Biochemist: The target is the bacterial glutaconyl-CoA decarboxylase subunit gamma: MSVNVVAPMPGTITEILVNVGDQVQEDDEVLVLEAMKMENPICAPSAGKVKEIKVGAKDKVDTNQVLVVIE

The starting nanobody, numbered sequentially like the target, is: EVQLVESGGGVVQPGRSLRLSCAASGFSVRRYLMHWVRQAPGKGLEWIGNIAKRGRTRYNPSLKSLVTISRDDSTNTLYLQMNSLRAEDTAIYYCARVDFNYAGRPGYSVSWGKGTLVTVSS

Predicted starting complex, target first:
């Protein structure tokens, strides 16, 4: 069962911290979202394997946009 | 009620060090992403750094050699250590709690402290 990690707010992706195929645990950081002039790590909501990374550094994202898929 | 109270500000000479505190109530600091941010007179907000739930710290690259963020879970307090202070470090320093929802119904909230003034002056 796949879990989508979505953007909690609009912002700009500054860093991708994982690769496709990586194992992550709940609360592991997967990317950094710049919002409100702060660098905000966005975390995995559950354990799993990174199936897909749908964004890259410098991409602008909107609320609810899927960033990473974990299975 | 979520509250954040910064303290430890004041007038300090250039070259000195200063440790700021952020006392939290209504939540546990270890369970949230916590930031330090500052605002110099007449300027916008500048992010200093953060400490995440698992304890990993990140810093603004321009400040990383000068600052250290830590927390004490037993006193529920966030700290900012600043070294080699310069006049340009004069600012109001804020701590902030960020709470994100990454799945299901996305959203966020931010709780800010009232700030503590640091003045670096000879």
């Amino acid at each position: 069962m796949s879990v989508n990690v979505v953007a909690p707010m609009p912002g700009t992706i500054t860093e991708i911290l994982v690769n496709v195929g990586d194992q992550v645990q709940e609360d592991d950081e997967v990317l950094v979202l710049e919002a409100m002039k702060m660098e905000n790590p966005i975390c995995a909501p559950s354990a799993g394997k990174v199936k897909e990374i749908k964004v890259g550094a410098k991409d602008k994202v909107d609320t609810n946009q899927v960033l990473v898929v974990i299975e | 009620e979520v509250q954040l109270v910064e303290s430890g500000g004041g007038v300090v000479q250039p070259g000195r060090s200063l440790r700021l505190s952020c006392a939290a109530s209504g939540f546990s600091v270890r369970r949230y992403l916590m930031h330090w941010v500052r605002q110099a007179p007449g300027k916008g907000l500048e992010w200093i750094g953060n400490i995440a739930k698992r304890g990993r710290t990140r810093y603004n690259p321009s400040l990383k050699s000068l600052v250290t963020i830590s927390r004490d879970d037993s006193t529920n307090t966030l700290y900012l250590q600043m070294n080699s202070l310069r006049a340009e470090d004069t600012a109001i320093y804020y701590c902030a709690r960020v709470d994100f929802n990454y799945a299901g119904r996305p959203g966020y909230s931010v709780s800010w402290g009232k700030g503590t003034l640091v003045t670096v002056s000879s």

Structural biologist: All structures and effects here are computed predictions, with nothing measured in a lab.

Biochemist: What do the binder mutations R56N and Y108T do together?

Structural biologist: R56 forms a salt bridge with target E29, and Y108 lies against target M9 and M36. The modelled interaction is about unchanged, so the starting design remains the parent. N56 only grazes E29, while T108 keeps M9 and hydrogen-bonds to the target's P8 backbone, perhaps offsetting the losses.

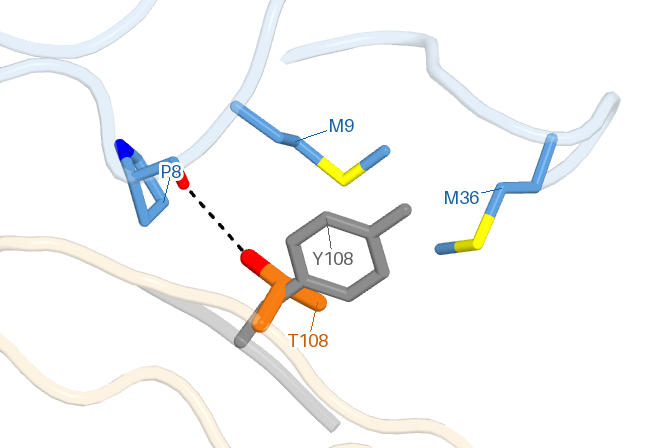
Y108T beside target P8, M9 and M36, with the old side chain gray, the new one orange and target residues blue. Here and below, any dashes link polar atoms that lie close in one sampled model; the text goes by what most predictions agree on, which may be fewer bonds.

Biochemist: And F100M?

Structural biologist: F100, in CDR3, sits against target P8, M9, N40 and I42. This variant is predicted to bind more tightly and becomes the parent. Methionine touches the same residues, and binder Y102 gains target V5, although binder W112 loses target M38. A flexible side chain may fit this largely nonpolar patch better than a rigid ring.

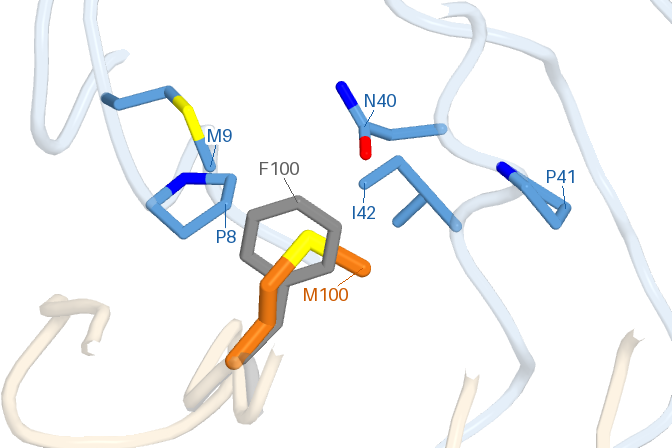
F100M with target P8, M9, N40, P41 and I42.

Biochemist: What about P106S, further along CDR3?

Structural biologist: P106 rests on target V6, T63 and N64. The modelled interaction gets weaker, so proline stays. S106 makes a backbone hydrogen bond to N64, which apparently does not repay the lost packing, and binder Y102 loses target V5.

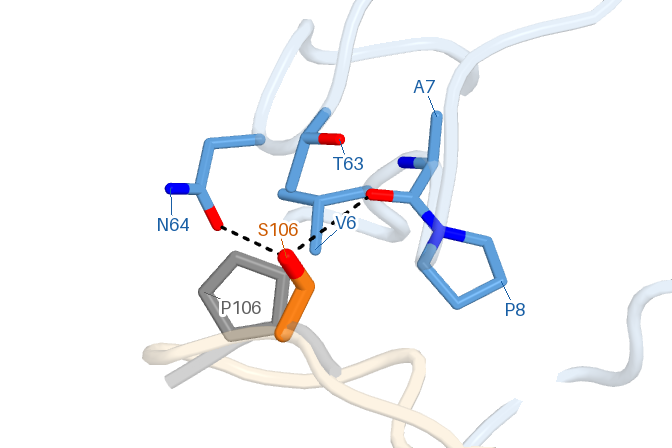
P106S with target V6, T63 and N64.

Biochemist: How does N50D with Y102F fare?

Structural biologist: N50, in CDR2, hydrogen-bonds to the target's E39 backbone. Y102 contacts target V5, I42 and C43 and bonds to the backbones of V6 and C43. Predicted binding is much weaker, and the parent stands. D50 loses its hydrogen bond, while F102 keeps the V6 bond and much of the packing but loses the C43 bond. The missing hydroxyl or a new negative charge near E39 could each be responsible.

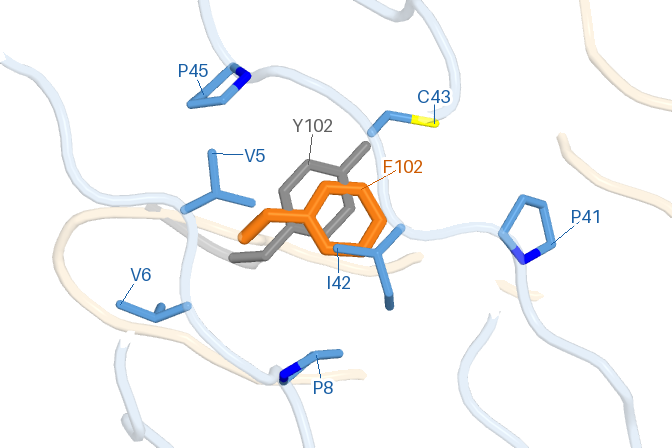
Y102F with target V5, V6, P8, I42 and C43.

Biochemist: What happens with Y102K alone?

Structural biologist: This replaces the same ring on target V5, I42 and C43. The modelled interaction gets far weaker, so tyrosine is retained. Lysine finds no lasting contact, and binder A103 comes off target P45. The tyrosine probably anchors this stretch of CDR3 in a way a flexible, charged chain cannot.

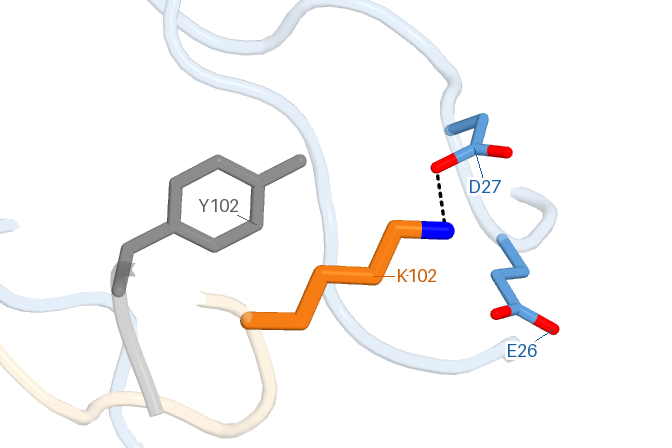
Y102K with target E26 and D27, the old binder overlaid on the new pose.

Biochemist: And R54H with Y102V?

Structural biologist: R54, in CDR2, pairs with target D28 and bonds to the target's E26 backbone, while Y102 has the contacts just described. The variant is predicted to bind much more weakly and is dropped. H54 merely brushes target D27, V102 holds no stable contact, and binder A103 again loses target P45. Valine may be too short to replace the ring, though the lost salt bridge could also matter.

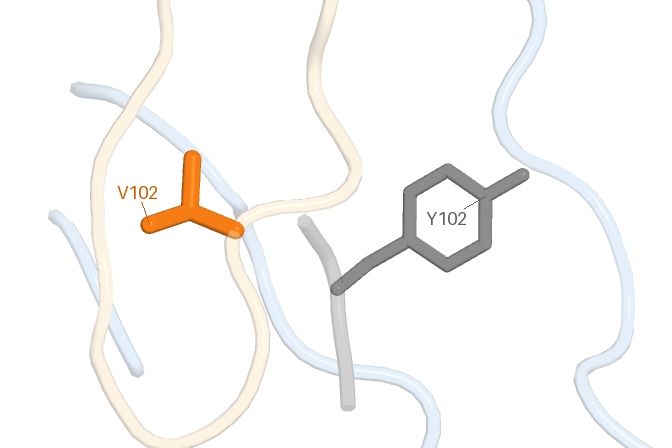
Y102V, the old binder overlaid on the new pose, with no target residue near enough to draw.

Biochemist: What does A103W do?

Structural biologist: A103 touches target P45. Predicted binding hardly moves, so the parent keeps alanine. Tryptophan touches that same proline and gains no other partner, suggesting there is room for bulk but little use for it.

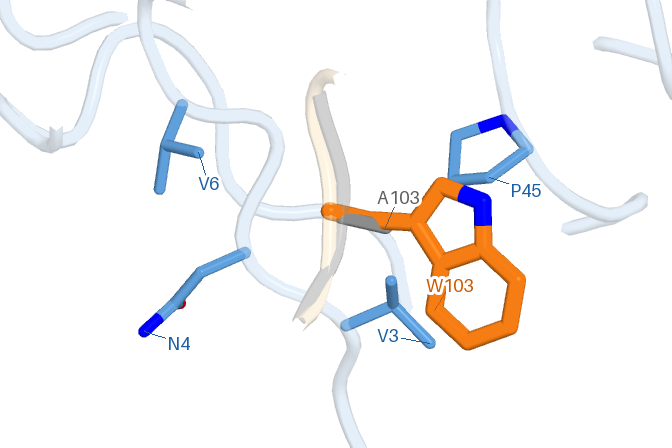
A103W with target V3, N4, V6 and P45.

Biochemist: How about R54K with V98L?

Structural biologist: R54 holds target D28 and the E26 backbone, while V98, in CDR3, scarcely reaches target N40. The modelled interaction gets stronger, and both mutations enter the parent. K54 keeps the D28 salt bridge and leans on target D27, L98 now fits against N40, and binder R58 gains target P41. Leucine's extra reach plausibly fills a gap, but this variant cannot apportion the credit.

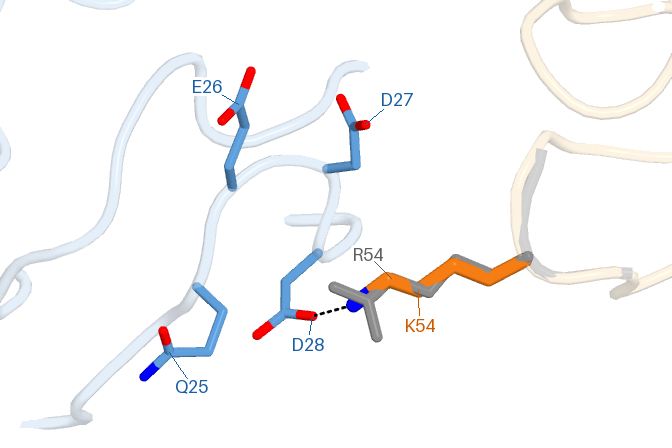
R54K with target Q25, E26, D27 and D28.

Biochemist: What comes of G104N with Y108E?

Structural biologist: G104 skims target N64, and Y108 covers target M9 and M36. Binding is predicted to be far weaker, so neither is kept. Neither new residue settles on the target. Binder M100 also loses target M9, and binder Y102 loses target V5 and the V6 bond. A charge may suit the methionines less than tyrosine or threonine does, or the loop may need glycine at 104.

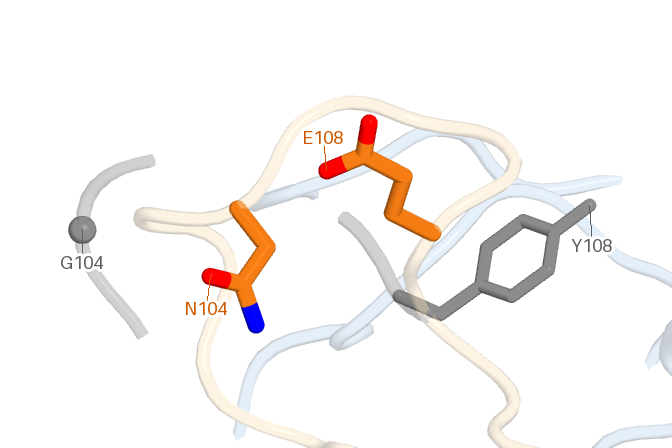
Y108E and G104N, the old binder overlaid on the new pose, with no target residue near enough to draw.

Biochemist: And L33W with K53H?

Structural biologist: L33, in CDR1, lies on target N40 and P41, and K53, in CDR2, forms a salt bridge with target D27. The modelled interaction gets much weaker, leaving the parent in place. The binder can no longer be placed reliably, so there are no contacts to interpret. Crowding by tryptophan and loss of the positive charge are only guesses.

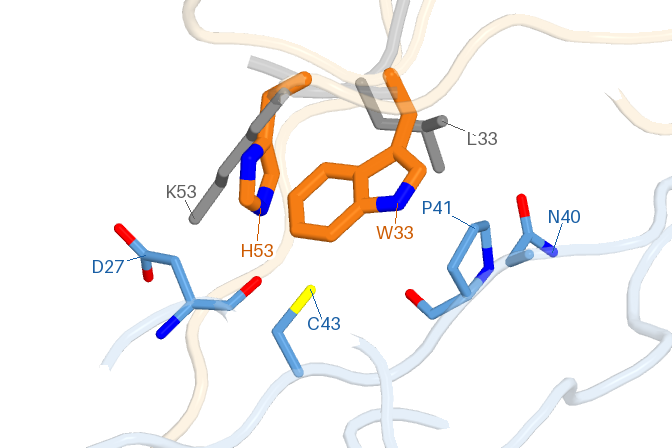
L33W and K53H with target D27, N40, P41 and C43.

Biochemist: What about K53Y with G107W?

Structural biologist: K53 pairs with target D27, while G107, in CDR3, just brushes target P8. This variant is predicted to bind more weakly and is set aside. Y53 trades the salt bridge for contact with target C43, and W107 still hardly meets P8, although binder V110 gains target M36. The lost charge pair or a less flexible loop could account for it.

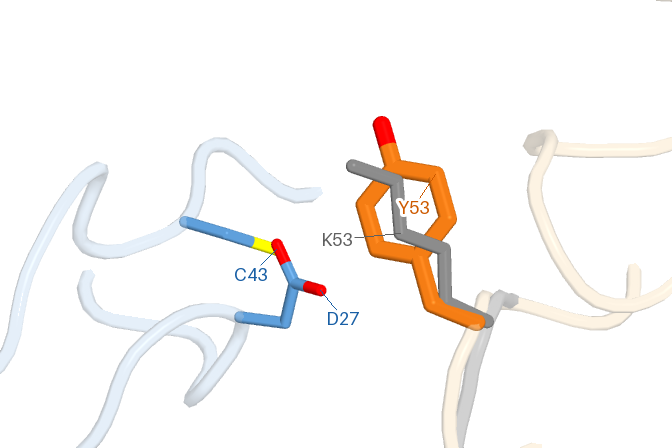
K53Y with target D27 and C43.

Biochemist: And K53R with G107I?

Structural biologist: The starting contacts are again the salt bridge to target D27 and the faint touch on target P8. Predicted binding weakens sharply, and the parent is unchanged. R53 preserves the bridge, I107 adds little at P8, and binder V110 gains target M36, so the contacts don't explain the drop. Isoleucine, branched close to the backbone, might resist a shape that glycine allows, but its effect is not isolated.

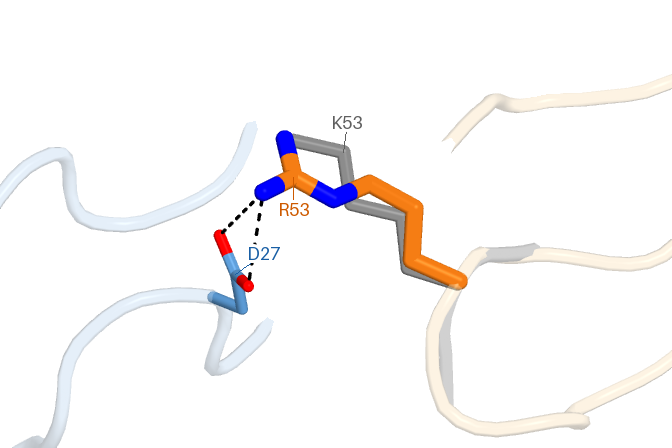
K53R with target D27.

Biochemist: How does L33I with A52I turn out?

Structural biologist: L33 contacts target N40 and P41, while A52, in CDR2, lightly touches target E29 and P41. The modelled interaction gets far weaker, so both are discarded. I52 presses on E29 and P41, and binder R56 and R58 gain salt bridges to target E29 and E15, respectively. However, I33 loses N40, and binder H35 loses its hydrogen bond to that residue. The fit around N40 may matter more than the added contacts.

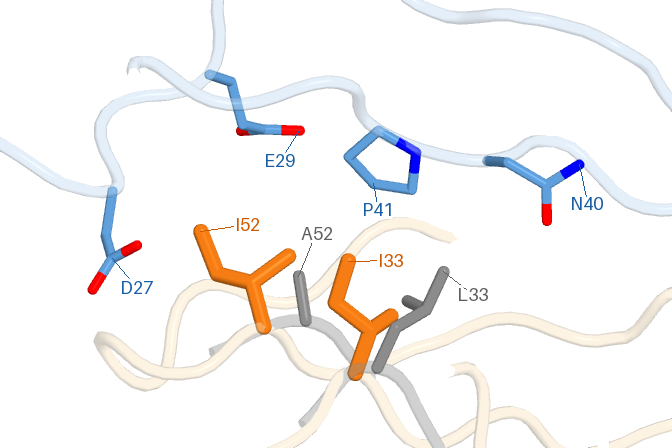
A52I and L33I with target D27, E29, N40 and P41.

Biochemist: What do P106G and V110I do?

Structural biologist: P106 sits on target V6, T63 and N64, and V110, also in CDR3, has no consistent contact in this parent. The variant is predicted to bind more tightly and takes over as parent. I110 reaches target M36, and the G106 backbone bonds to N64. Binder G104 and G107 gain backbone-to-backbone hydrogen bonds with target N4 and P8, respectively. Serine at 106 did not bring those two bonds, so glycine may let the loop lie closer, though I110 could share or supply the gain.

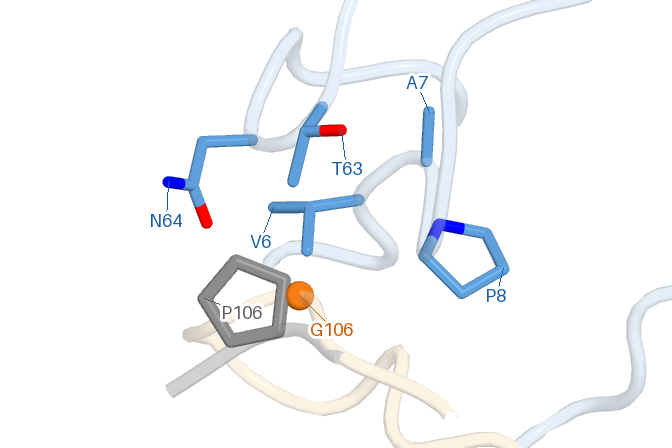
P106G with target V6, P8, T63 and N64.

Biochemist: What does M100F do in this parent?

Structural biologist: M100 contacts target P8, M9, N40 and I42. With phenylalanine back, the modelled interaction gets weaker, so methionine stays. The ring touches the same residues, but binder L98 loses target M9 and N40, and binder Y108 loses target M36. Methionine seems to let its neighbours pack better.

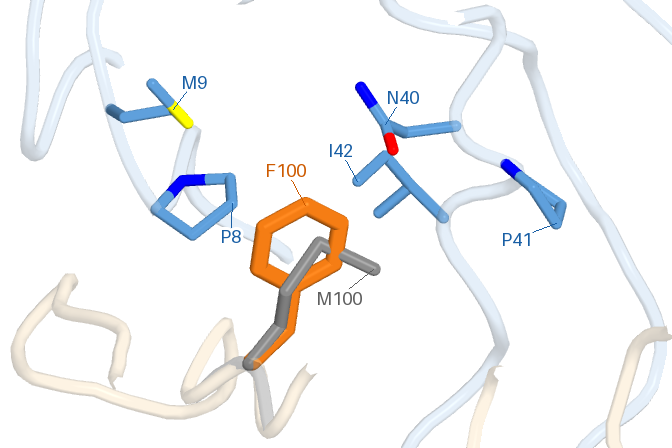
M100F with target P8, M9, N40, P41 and I42.

Biochemist: And K54R together with M100F?

Structural biologist: K54 leans on target D27 and pairs with target D28, while M100 covers the patch around target M9. Predicted binding is weaker, and neither is adopted. R54 keeps the salt bridge and regains the target's E26 backbone, but binder L98 and Y108 lose the same contacts as before. Since M100F alone behaves similarly, it probably accounts for the decline.

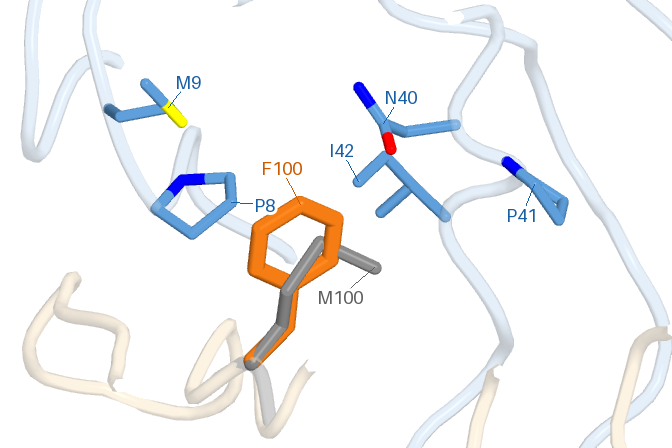
M100F in the double variant, with target P8, M9, N40, P41 and I42.

Biochemist: Which design is best overall?

Structural biologist: The one carrying R54K, V98L, F100M, P106G and V110I. It has a confidently modelled interface and is predicted to bind much more tightly than the start: EVQLVESGGGVVQPGRSLRLSCAASGFSVRRYLMHWVRQAPGKGLEWIGNIAKKGRTRYNPSLKSLVTISRDDSTNTLYLQMNSLRAEDTAIYYCARLDMNYAGRGGYSISWGKGTLVTVSS

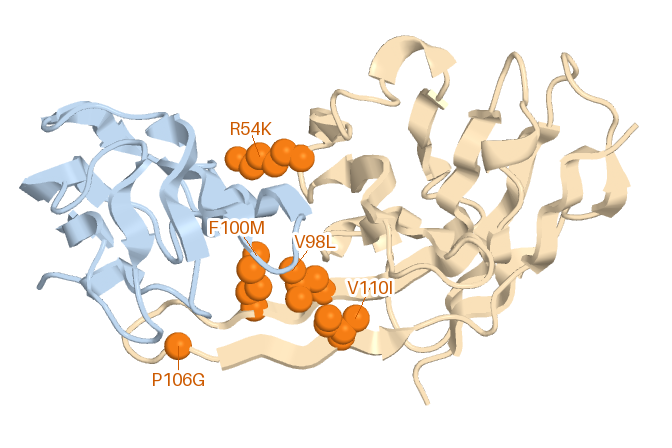
The final complex, with the target pale blue, the binder pale orange and side chains that differ from the start as orange spheres.

Biochemist: So what does this target want from a binder?

Structural biologist: The predictions favor a CDR3 with tyrosine at 102, against target V5, I42 and C43, and methionine rather than phenylalanine at 100. Around them, binder L98, Y108 and I110 supply nonpolar surface for target M9 and M36. Glycines at binder 104, 106 and 107 make backbone hydrogen bonds, although their individual contributions are not isolated.

Outside CDR3, the favored design keeps binder L33 and H35 on target N40, and neutral binder N50 at the target's E39 backbone. Positive side chains at binder 53, 54 and 58 face the target's acidic D27, D28 and E29.

The predictions argue most directly against lysine at binder 102, phenylalanine at 100 and serine at 106. Paired mutations also suggest avoiding acids at 50 and 108, large side chains at 107, and anything that disturbs the fit around target N40.